# Designing a minibinder for an NTF2 family protein

A protein surface that mixes exposed strand backbone, oily side chains and acidic groups poses a chemical problem. A binder must cover the nonpolar parts while replacing the water it strips from the polar ones. Here that surface belonged to a nuclear transport factor 2 family protein from a Solirubrobacterales bacterium, and the binder was a 67-residue miniprotein. All structures and binding effects described here were computed, and none was measured.

Target sequence: MPTNIDMVRRIYSDGLFDDDVEGLLALVDPGIEFVNPAEAVESGVRRGPAAIRAAVRSARESFAWSRHELGGLFGGGDRVVAVVTFRARGHGSGAELSQEEAHTWTFREGRILRFEWGRDLPSALAAAGLTTADGAPDNRSDAAEGPASER

Starting binder: VEPLLRLALLYNFGKTPEQVDILSMERVGNVVVVIVRIDGKRFEIVLTIDPDDPKKNRVKVRKLPPQ

Co-folded model of the target and the binder:
């Protein structure tokens, strides 16, 4: 069976998050929770696959294009923290942005039970009970493949 | 600046600039700091503009303490 880290790597590398929400939903527990950061305007938890589908579709339609680019993975037990760069281009204006963020994926029995969106890596690692020592072995080998990494 | 702020608000909050209170906007060099109020909460949005490469424009968002 693939590890939880392998599953999260696939979510980003196969474009499930950005381009194939049904493929993403095939990996989730029916009790999936999509959690906004504690600092968000809405301390909202979206529950269940239908709510996730709606949220992902709405976000995709909001931009001319968007991508979540994986920068690194940290894992221990049932938790995986991903370093992610969100990139998007706006409709009409052609403006582009880049925003670094951390995503926390929680697993139960090989399925995704919880996704949490956070704004900084140290806070996400601390909340997950992880440190930088829990980095995936190949985090350092990915430096030349996409956006600059902190190597 | 306004197109980048629009994207930042849309991504982070699902809002347009017209849906929030922009309390201040100050630019120093390539950095623009915007303070907004959304649903009674204040946020700092830092836009870092790369004049040579729009793919390097960066956004950071932080919730501010209550006043």
């Amino acid at each position: 069976m693939p590890t939880n880290i392998d599953m999260v790597r696939r979510i980003y590398s196969d474009g499930l998050f950005d381009d194939d929400v049904e493929g993403l939903l095939a990996l989730v527990d029916p009790g999936i929770e999509f959690v906004n950061p504690a600092e968000a305007v809405e301390s909202g938890v979206r529950r269940g696959p239908a709510a996730i589908r709606a949220a992902v579709r709405s976000a995709r339609e909001s931009f001319a294009w968007s991508r979540h680019e994986l920068g690194g993975l940290f894992g221990g037990g049932d938790r995986v923290v991903a370093v992610v760069t969100f990139r998007a281009r706006g409709h009409g204006s052609g403006a582009e942005l880049s925003q670094e963020e951390a995503h926390t994926w929680t697993f139960r029995e090989g399925r995704i039970l919880r996704f949490e969106w956070g704004r900084d890596l140290p806070s996400a690692l601390a909340a997950a009970g992880l440190t930088t020592a829990d980095g995936a072995p190949d985090n350092r080998s990915d430096a030349a493949e996409g956006p600059a990494s902190e190597r | 600046v306004e197109p980048l702020l629009r994207l930042a608000l849309l991504y982070n909050f699902g809002k347009t600039p017209e849906q929030v209170d922009i309390l201040s906007m100050e630019r120093v060099g390539n950095v623009v700091v915007v303070i907004v109020r959304i649903d009674g909460k204040r946020f700092e949005i830092v836009l870092t503009i790369d004049p040579d490469d729009p793919k390097k424009n960066r956004v950071k968002v932080r919730k501010l303490p209550p006043q």

In the starting model, the binder's first helix laid L7, L10 and Y11 against a patch that included target F63, F86 and L97. Its fourth strand ran beside target residues 96 to 98. Each variant was made from the best design so far, the current lead, and compared with it.

## The first helix and the fourth strand

The first variant combined L10→N in the helix with K63→D in the fourth strand. Binder L10 had rested against target S62 and F63, and K63 against target E39. The pair was predicted to weaken binding and was dropped. N10 only grazed its neighbors, while D63 formed a salt bridge with target R119 but sat near the like charge of E39. The binder's I38 and F43 also left target V41. Lost nonpolar contact and charge repulsion could each have contributed.

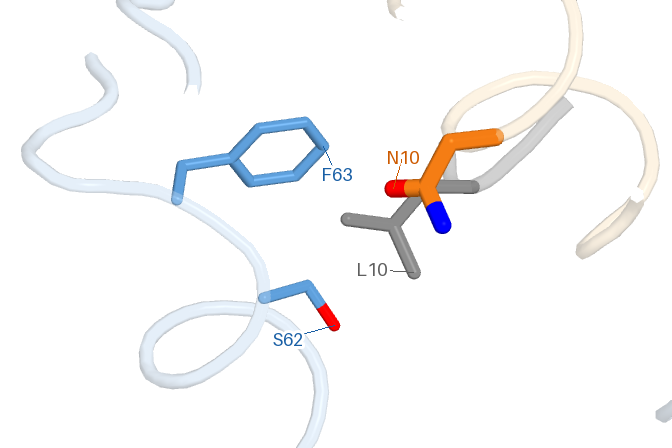
L10→N beside target S62 and F63, with the old side chain gray, the new one orange and target residues blue. Throughout, dashed lines are the polar contacts of just the one model drawn; a bond that most other predictions lack is treated as absent in the text.

Next came L4→I and V59→Y. Both original residues touched target L97, and V59 also shared backbone hydrogen bonding with target S98. In simulations of the complex, this variant was predicted to bind far less favorably than the current lead. No reliable pose emerged, so its contacts could not be read. Tyrosine may have been too bulky for the paired strands, although the isoleucine could not be ruled out.

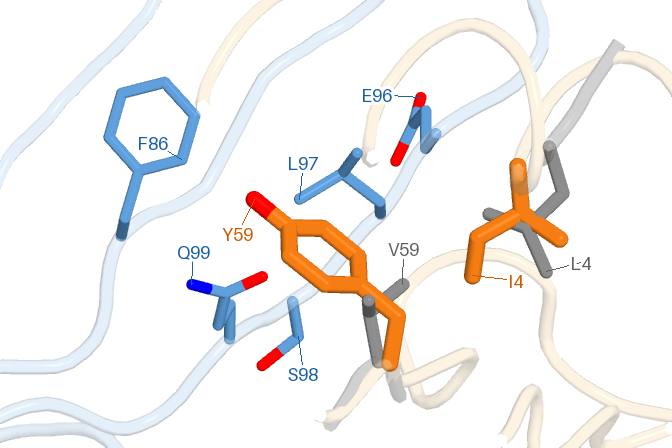
V59→Y and L4→I, laid onto the earlier design's pose near target F86 and E96 through Q99.

L4→F was then paired with Y11→R. Binder L4 touched target L97, while Y11 lay against target F63, F86 and Q99 and hydrogen-bonded to H68 and E101. When these changes were modeled, the complex was stabilized, and the variant became the lead. F4 made only light contact, but R11 lay along target F86 and W117 and formed a salt bridge with E101. Arginine plausibly suited this spot because its flat, charged tip can both lie against aromatic rings and pair with an acid, though the two changes shared the result.

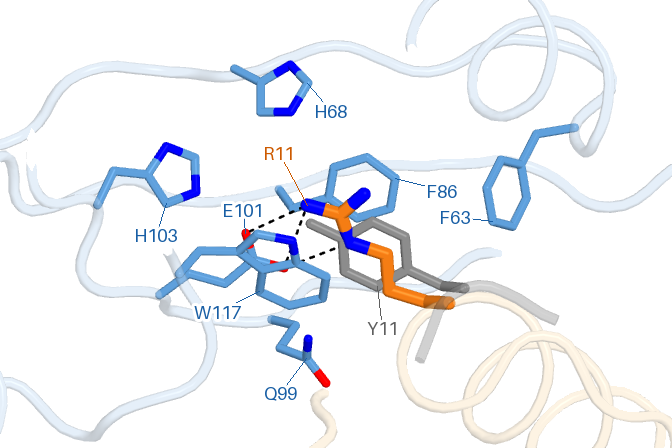
Y11→R among target F63, H68, F86, Q99, E101, H103 and W117.

N57→M changed a fourth-strand residue whose backbone bonded to target S98. It was predicted to improve binding and was carried forward. M57 paired its backbone with both E96 and S98 of the target, and its side chain reached L97. Removing a polar amide from beside that leucine may have made the strands easier to bring together.

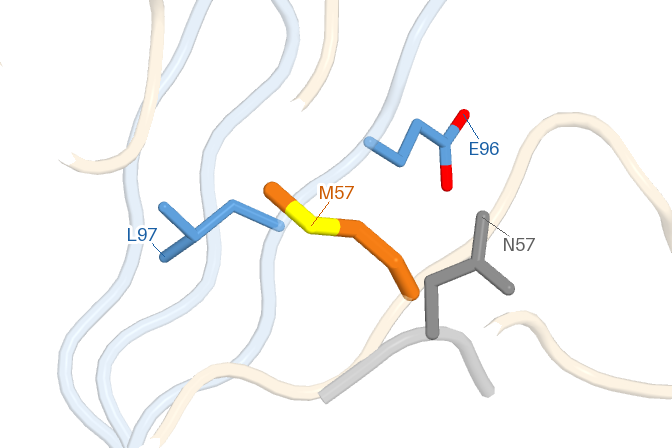
N57→M beside target E96 and L97.

## The helix face and the neighboring sheet

R11→Y was combined with F43→Y in the third strand. Binder R11 had held the salt bridge to target E101, and F43 had touched target E39. The variant was computed to bind less favorably than the current lead. Y11 made broad aromatic contact and hydrogen-bonded to E101, while Y43 bonded to the backbone of E39 and touched target V41. These contacts apparently did not repay the lost charge pair, although Y43 may have carried a cost of its own.

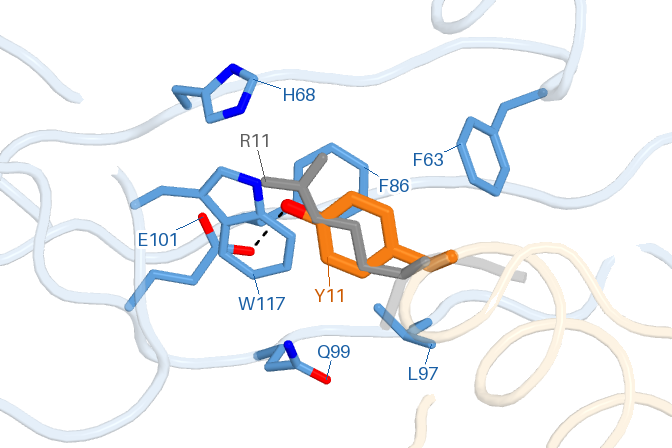
R11→Y among target F63, H68, F86, L97, Q99, E101 and W117.

L10→I and I38→V altered a helix residue that touched target S62 and F63 and a second-strand residue that only brushed target V41. When they were modeled, the complex was essentially unaffected, and the lead stayed. I10 kept the contact with F63, and V38 made no lasting contact. Covering F63 with a nonpolar group seemed to matter more than that group's exact shape.

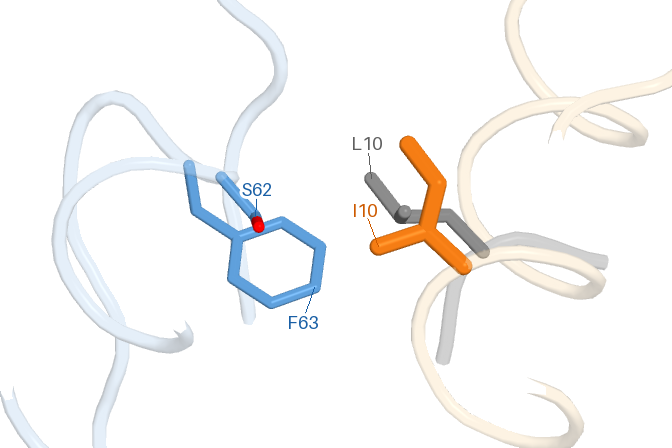
L10→I beside target S62 and F63.

R58→F replaced a fourth-strand residue that had only slight contact with target S98. It had no appreciable predicted effect on binding and was not kept. The new ring settled against S98, but a small polar serine probably offered little hydrophobic reward.

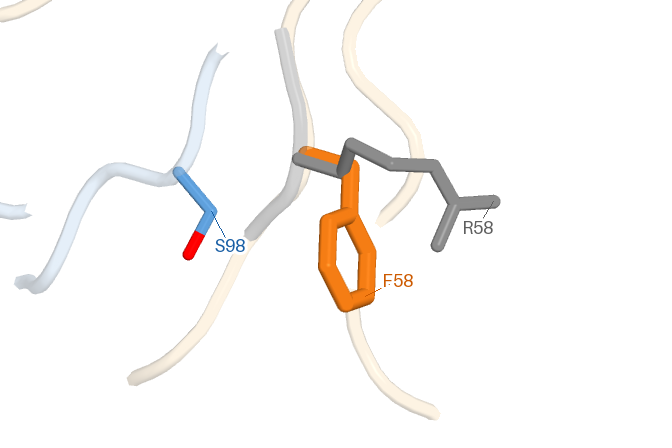
R58→F beside target S98.

N12→S came with V59→M. Binder N12 had hydrogen-bonded to target Q99, and V59 had touched target L97 and Q99 while pairing with S98. Simulations predicted that this variant would bind less favorably than the current lead. M59 preserved the valine's contacts, but S12 lost the bond to Q99 and made a backbone hydrogen bond with target R119. Binder R11 also slipped away from target W117. Serine may have been too short to reach Q99, or the longer methionine may have shifted the fit.

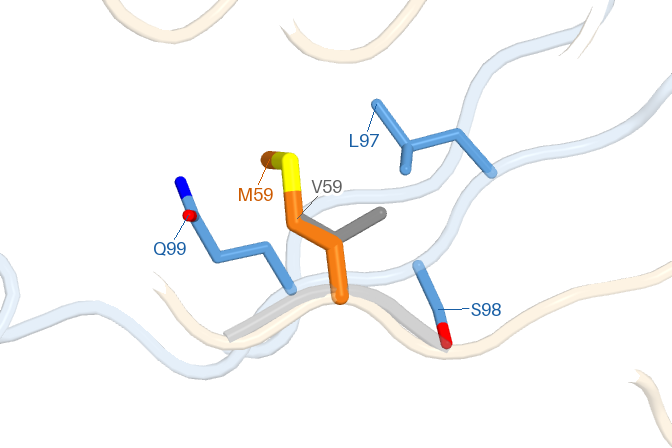
V59→M beside target L97, S98 and Q99.

V61→T added a hydroxyl to a fourth-strand residue that touched target R119. When it was modeled, the stability of the complex hardly changed, and the lead was retained. T61 had no persistent contact with the target, suggesting that the valine's contact had contributed little.

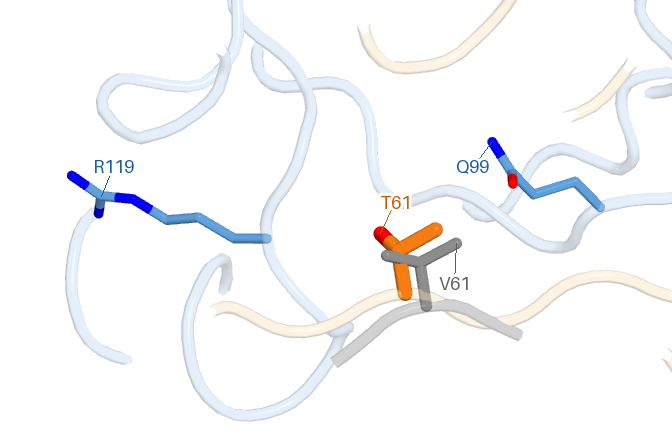
V61→T near target Q99 and R119.

P3→V and R11→W both fell in the helix, where P3 touched target S93 and R11 engaged target F86, W117 and E101. Together they were predicted to weaken binding. V3 only skimmed target S93 and A95. W11 lay against F63 and F86 and hydrogen-bonded to E101, but could not form a salt bridge. For a second time, a neutral aromatic at position 11 accompanied a poorer prediction, again with another change present.

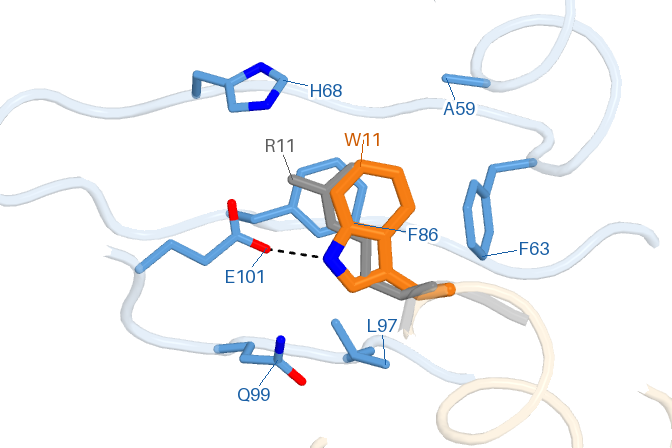
R11→W among target A59, F63, H68, F86, L97, Q99 and E101.

## The strand pairing and the nearby helix and loops

K15→L, in the loop after the helix, was combined with M57→A. Binder K15 had touched target V41, and the M57 side chain had touched target L97. In simulations, the variant was predicted to bind more favorably than the current lead, and so replaced it. L15 made only faint contact with V41, while A57 gave up L97 but kept the backbone bonds to target E96 and S98. The contacts did not explain the gain, and neither change could claim it alone.

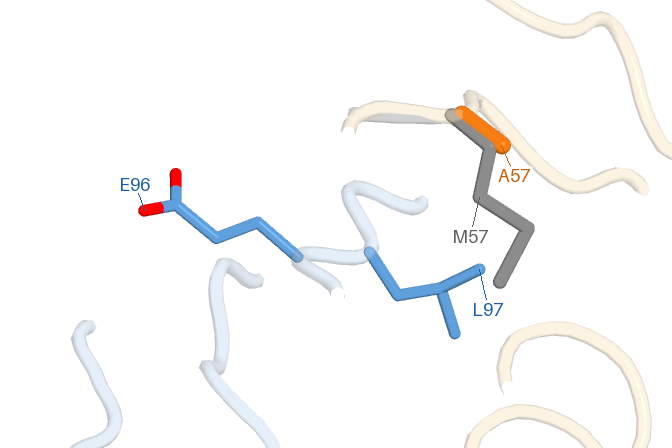
M57→A beside target E96 and L97.

F4→L was tried with K41→R in the third strand. Binder F4 now rested against target A95, and K41 against target E39. The modeled complex was about as stable as before, so neither change was adopted. L4 still touched A95, whereas R41 held no regular contact. The phenyl ring at position 4 thus appeared dispensable, which pointed toward R11 as the likelier source of the earlier gain.

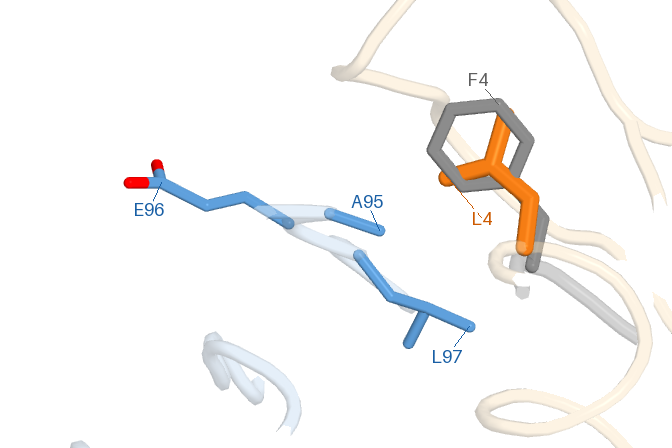
F4→L near target A95, E96 and L97.

A57→N restored the starting residue where alanine had paired with target E96 and S98 through its backbone. This single change was predicted to weaken binding greatly. N57 made the same backbone bonds, so the contacts alone did not account for the loss. A plausible cause was the cost of drawing a polar amide out of water beside target L97, consistent with the earlier gain when methionine replaced it.

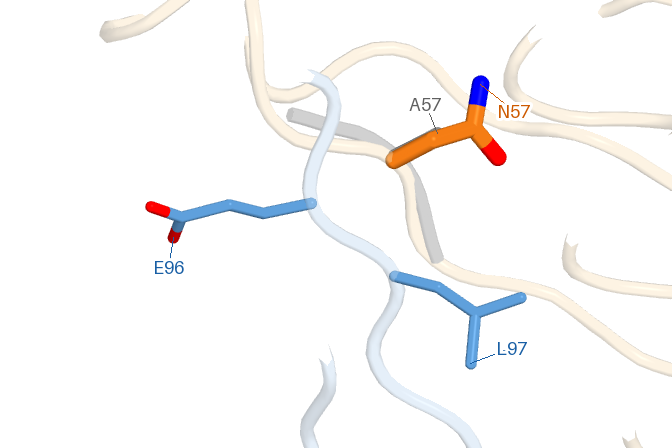
A57→N beside target E96 and L97.

A57→L put a larger nonpolar group on the same backbone-paired residue. The variant was computed to bind less favorably than the current lead, and alanine stayed. L57 kept the backbone bonds and reached target L97, but binder K55 now lay near the like charge of target R89. Bulk may have nudged the strand and its loop into a poorer position. Touching L97 from this residue was evidently no guarantee of a better prediction.

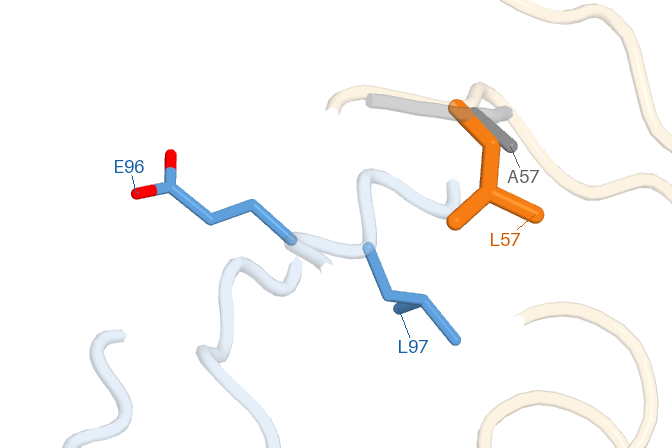
A57→L beside target E96 and L97.

F4→N exchanged the ring resting against target A95 for a small polar group. When it was modeled, the complex was largely unaffected, and F4 was retained. N4 made only glancing contact with target A95 and E96. Unlike position 57, this site accepted an amide, probably because it remained open to water.

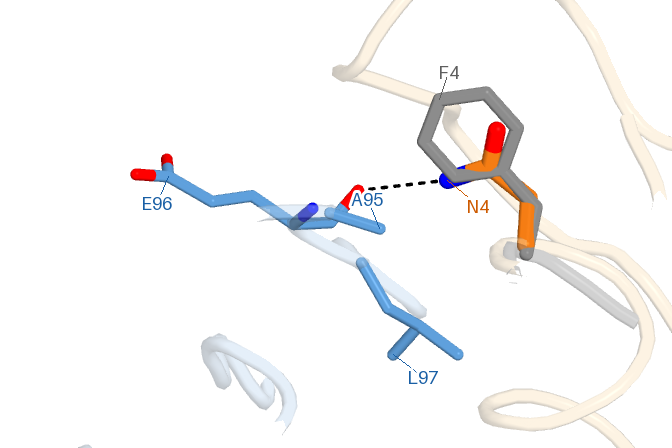
F4→N near target A95, E96 and L97.

K56→E reversed the charge of a fourth-strand residue that touched target E96. It had little predicted effect on binding and was set aside. E56 lay close to the like charge of E96, but water may have screened the repulsion between these flexible side chains.

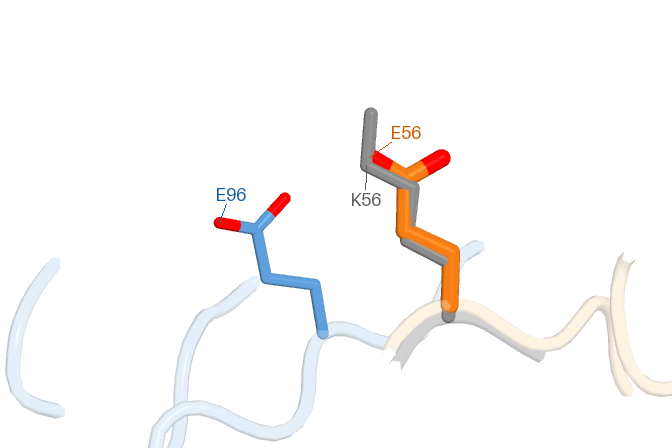
K56→E beside target E96.

K55→Y changed a loop residue whose backbone bonded to target E96. In simulations, the variant was predicted to bind about as favorably as the current lead, which stayed in place. Y55 made the same bond, as might be expected of an interaction that did not involve the side chain.

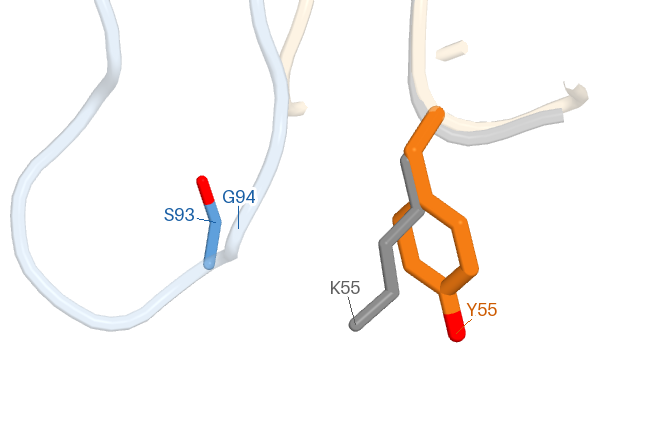
K55→Y near target S93 and G94.

F4→R introduced a charge where the phenyl ring had touched target A95. The modeled complex was about equally stable, and the change was not kept. R4 merely brushed target A95, E96 and L97, and binder V59 lost contact with target Q99. Position 4 again behaved like an exposed, permissive site.

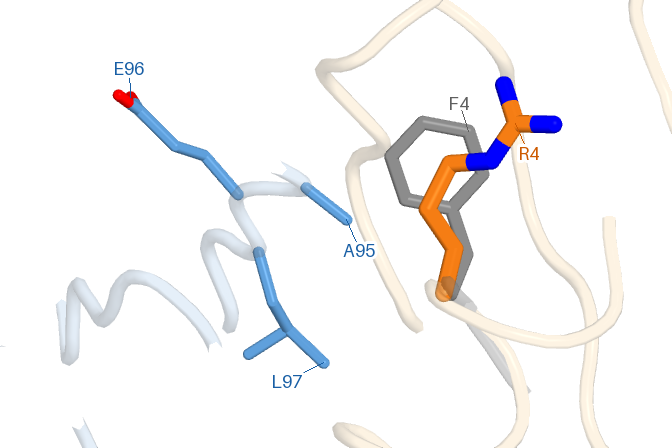
F4→R near target A95, E96 and L97.

K55→Q was paired with V59→A. Binder K55 had bonded to the backbone of target E96, and V59 had touched target L97 and Q99 while pairing with S98. The changes were predicted to leave binding about the same, and the lead stood. Q55 added a hydrogen bond to the backbone of target S93. A59 kept L97 and S98 but lost Q99, and binder K63 left target E39. A smaller residue at 59 seemed tolerable, though gains and losses may have canceled.

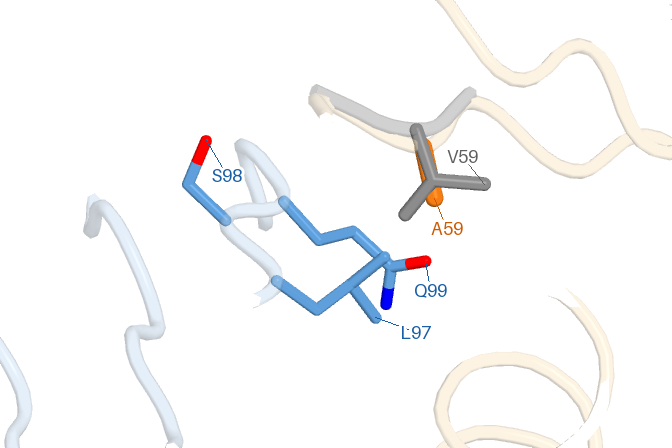
V59→A beside target L97, S98 and Q99.

## The complete interface

The best design carried L4→F, Y11→R, K15→L and N57→A, the last reached by way of methionine. It was predicted to bind far more favorably than the starting binder, and its interface was modeled with confidence.

Final binder: VEPFLRLALLRNFGLTPEQVDILSMERVGNVVVVIVRIDGKRFEIVLTIDPDDPKKARVKVRKLPPQ

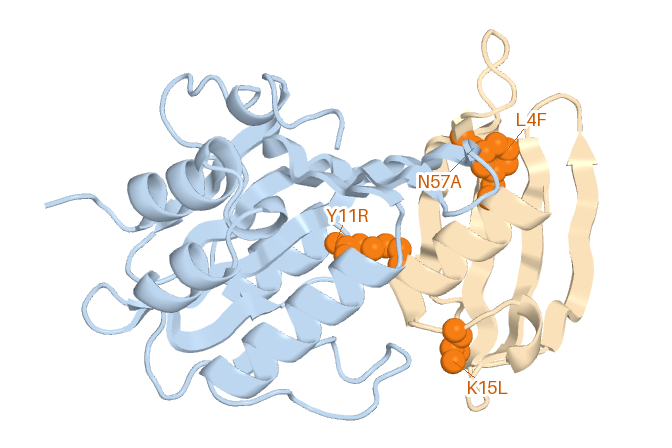
The whole final complex, with the target pale blue, the binder pale orange and the side chains that differ from the start shown as orange spheres.

The predictions favored a binder that paired backbone to backbone with target E96 and S98, through positions 55, 57 and 59. Position 57 gave the clearest lesson: small, nonpolar alanine was preferred to leucine and strongly preferred to asparagine. Position 59 suited valine and appeared to accept alanine, while methionine and tyrosine occurred only in poorer variants, each alongside another change.

On the helix, the favored arrangement placed arginine at 11 against target F86, W117 and E101, an aliphatic residue at 10 against F63, and asparagine at 12 within reach of Q99. Those preferences all rested on paired changes. Binder L7 lay against target F63 and L97 and the residues around A95, but was never varied. Positions 4, 56, 58 and 61, and the side chain at 55, tolerated the substitutions tried singly. The predictions argued chiefly against an amide at 57, and more tentatively against extra bulk along the paired strand, losing the positive charge at 11, or placing an acid near target E39.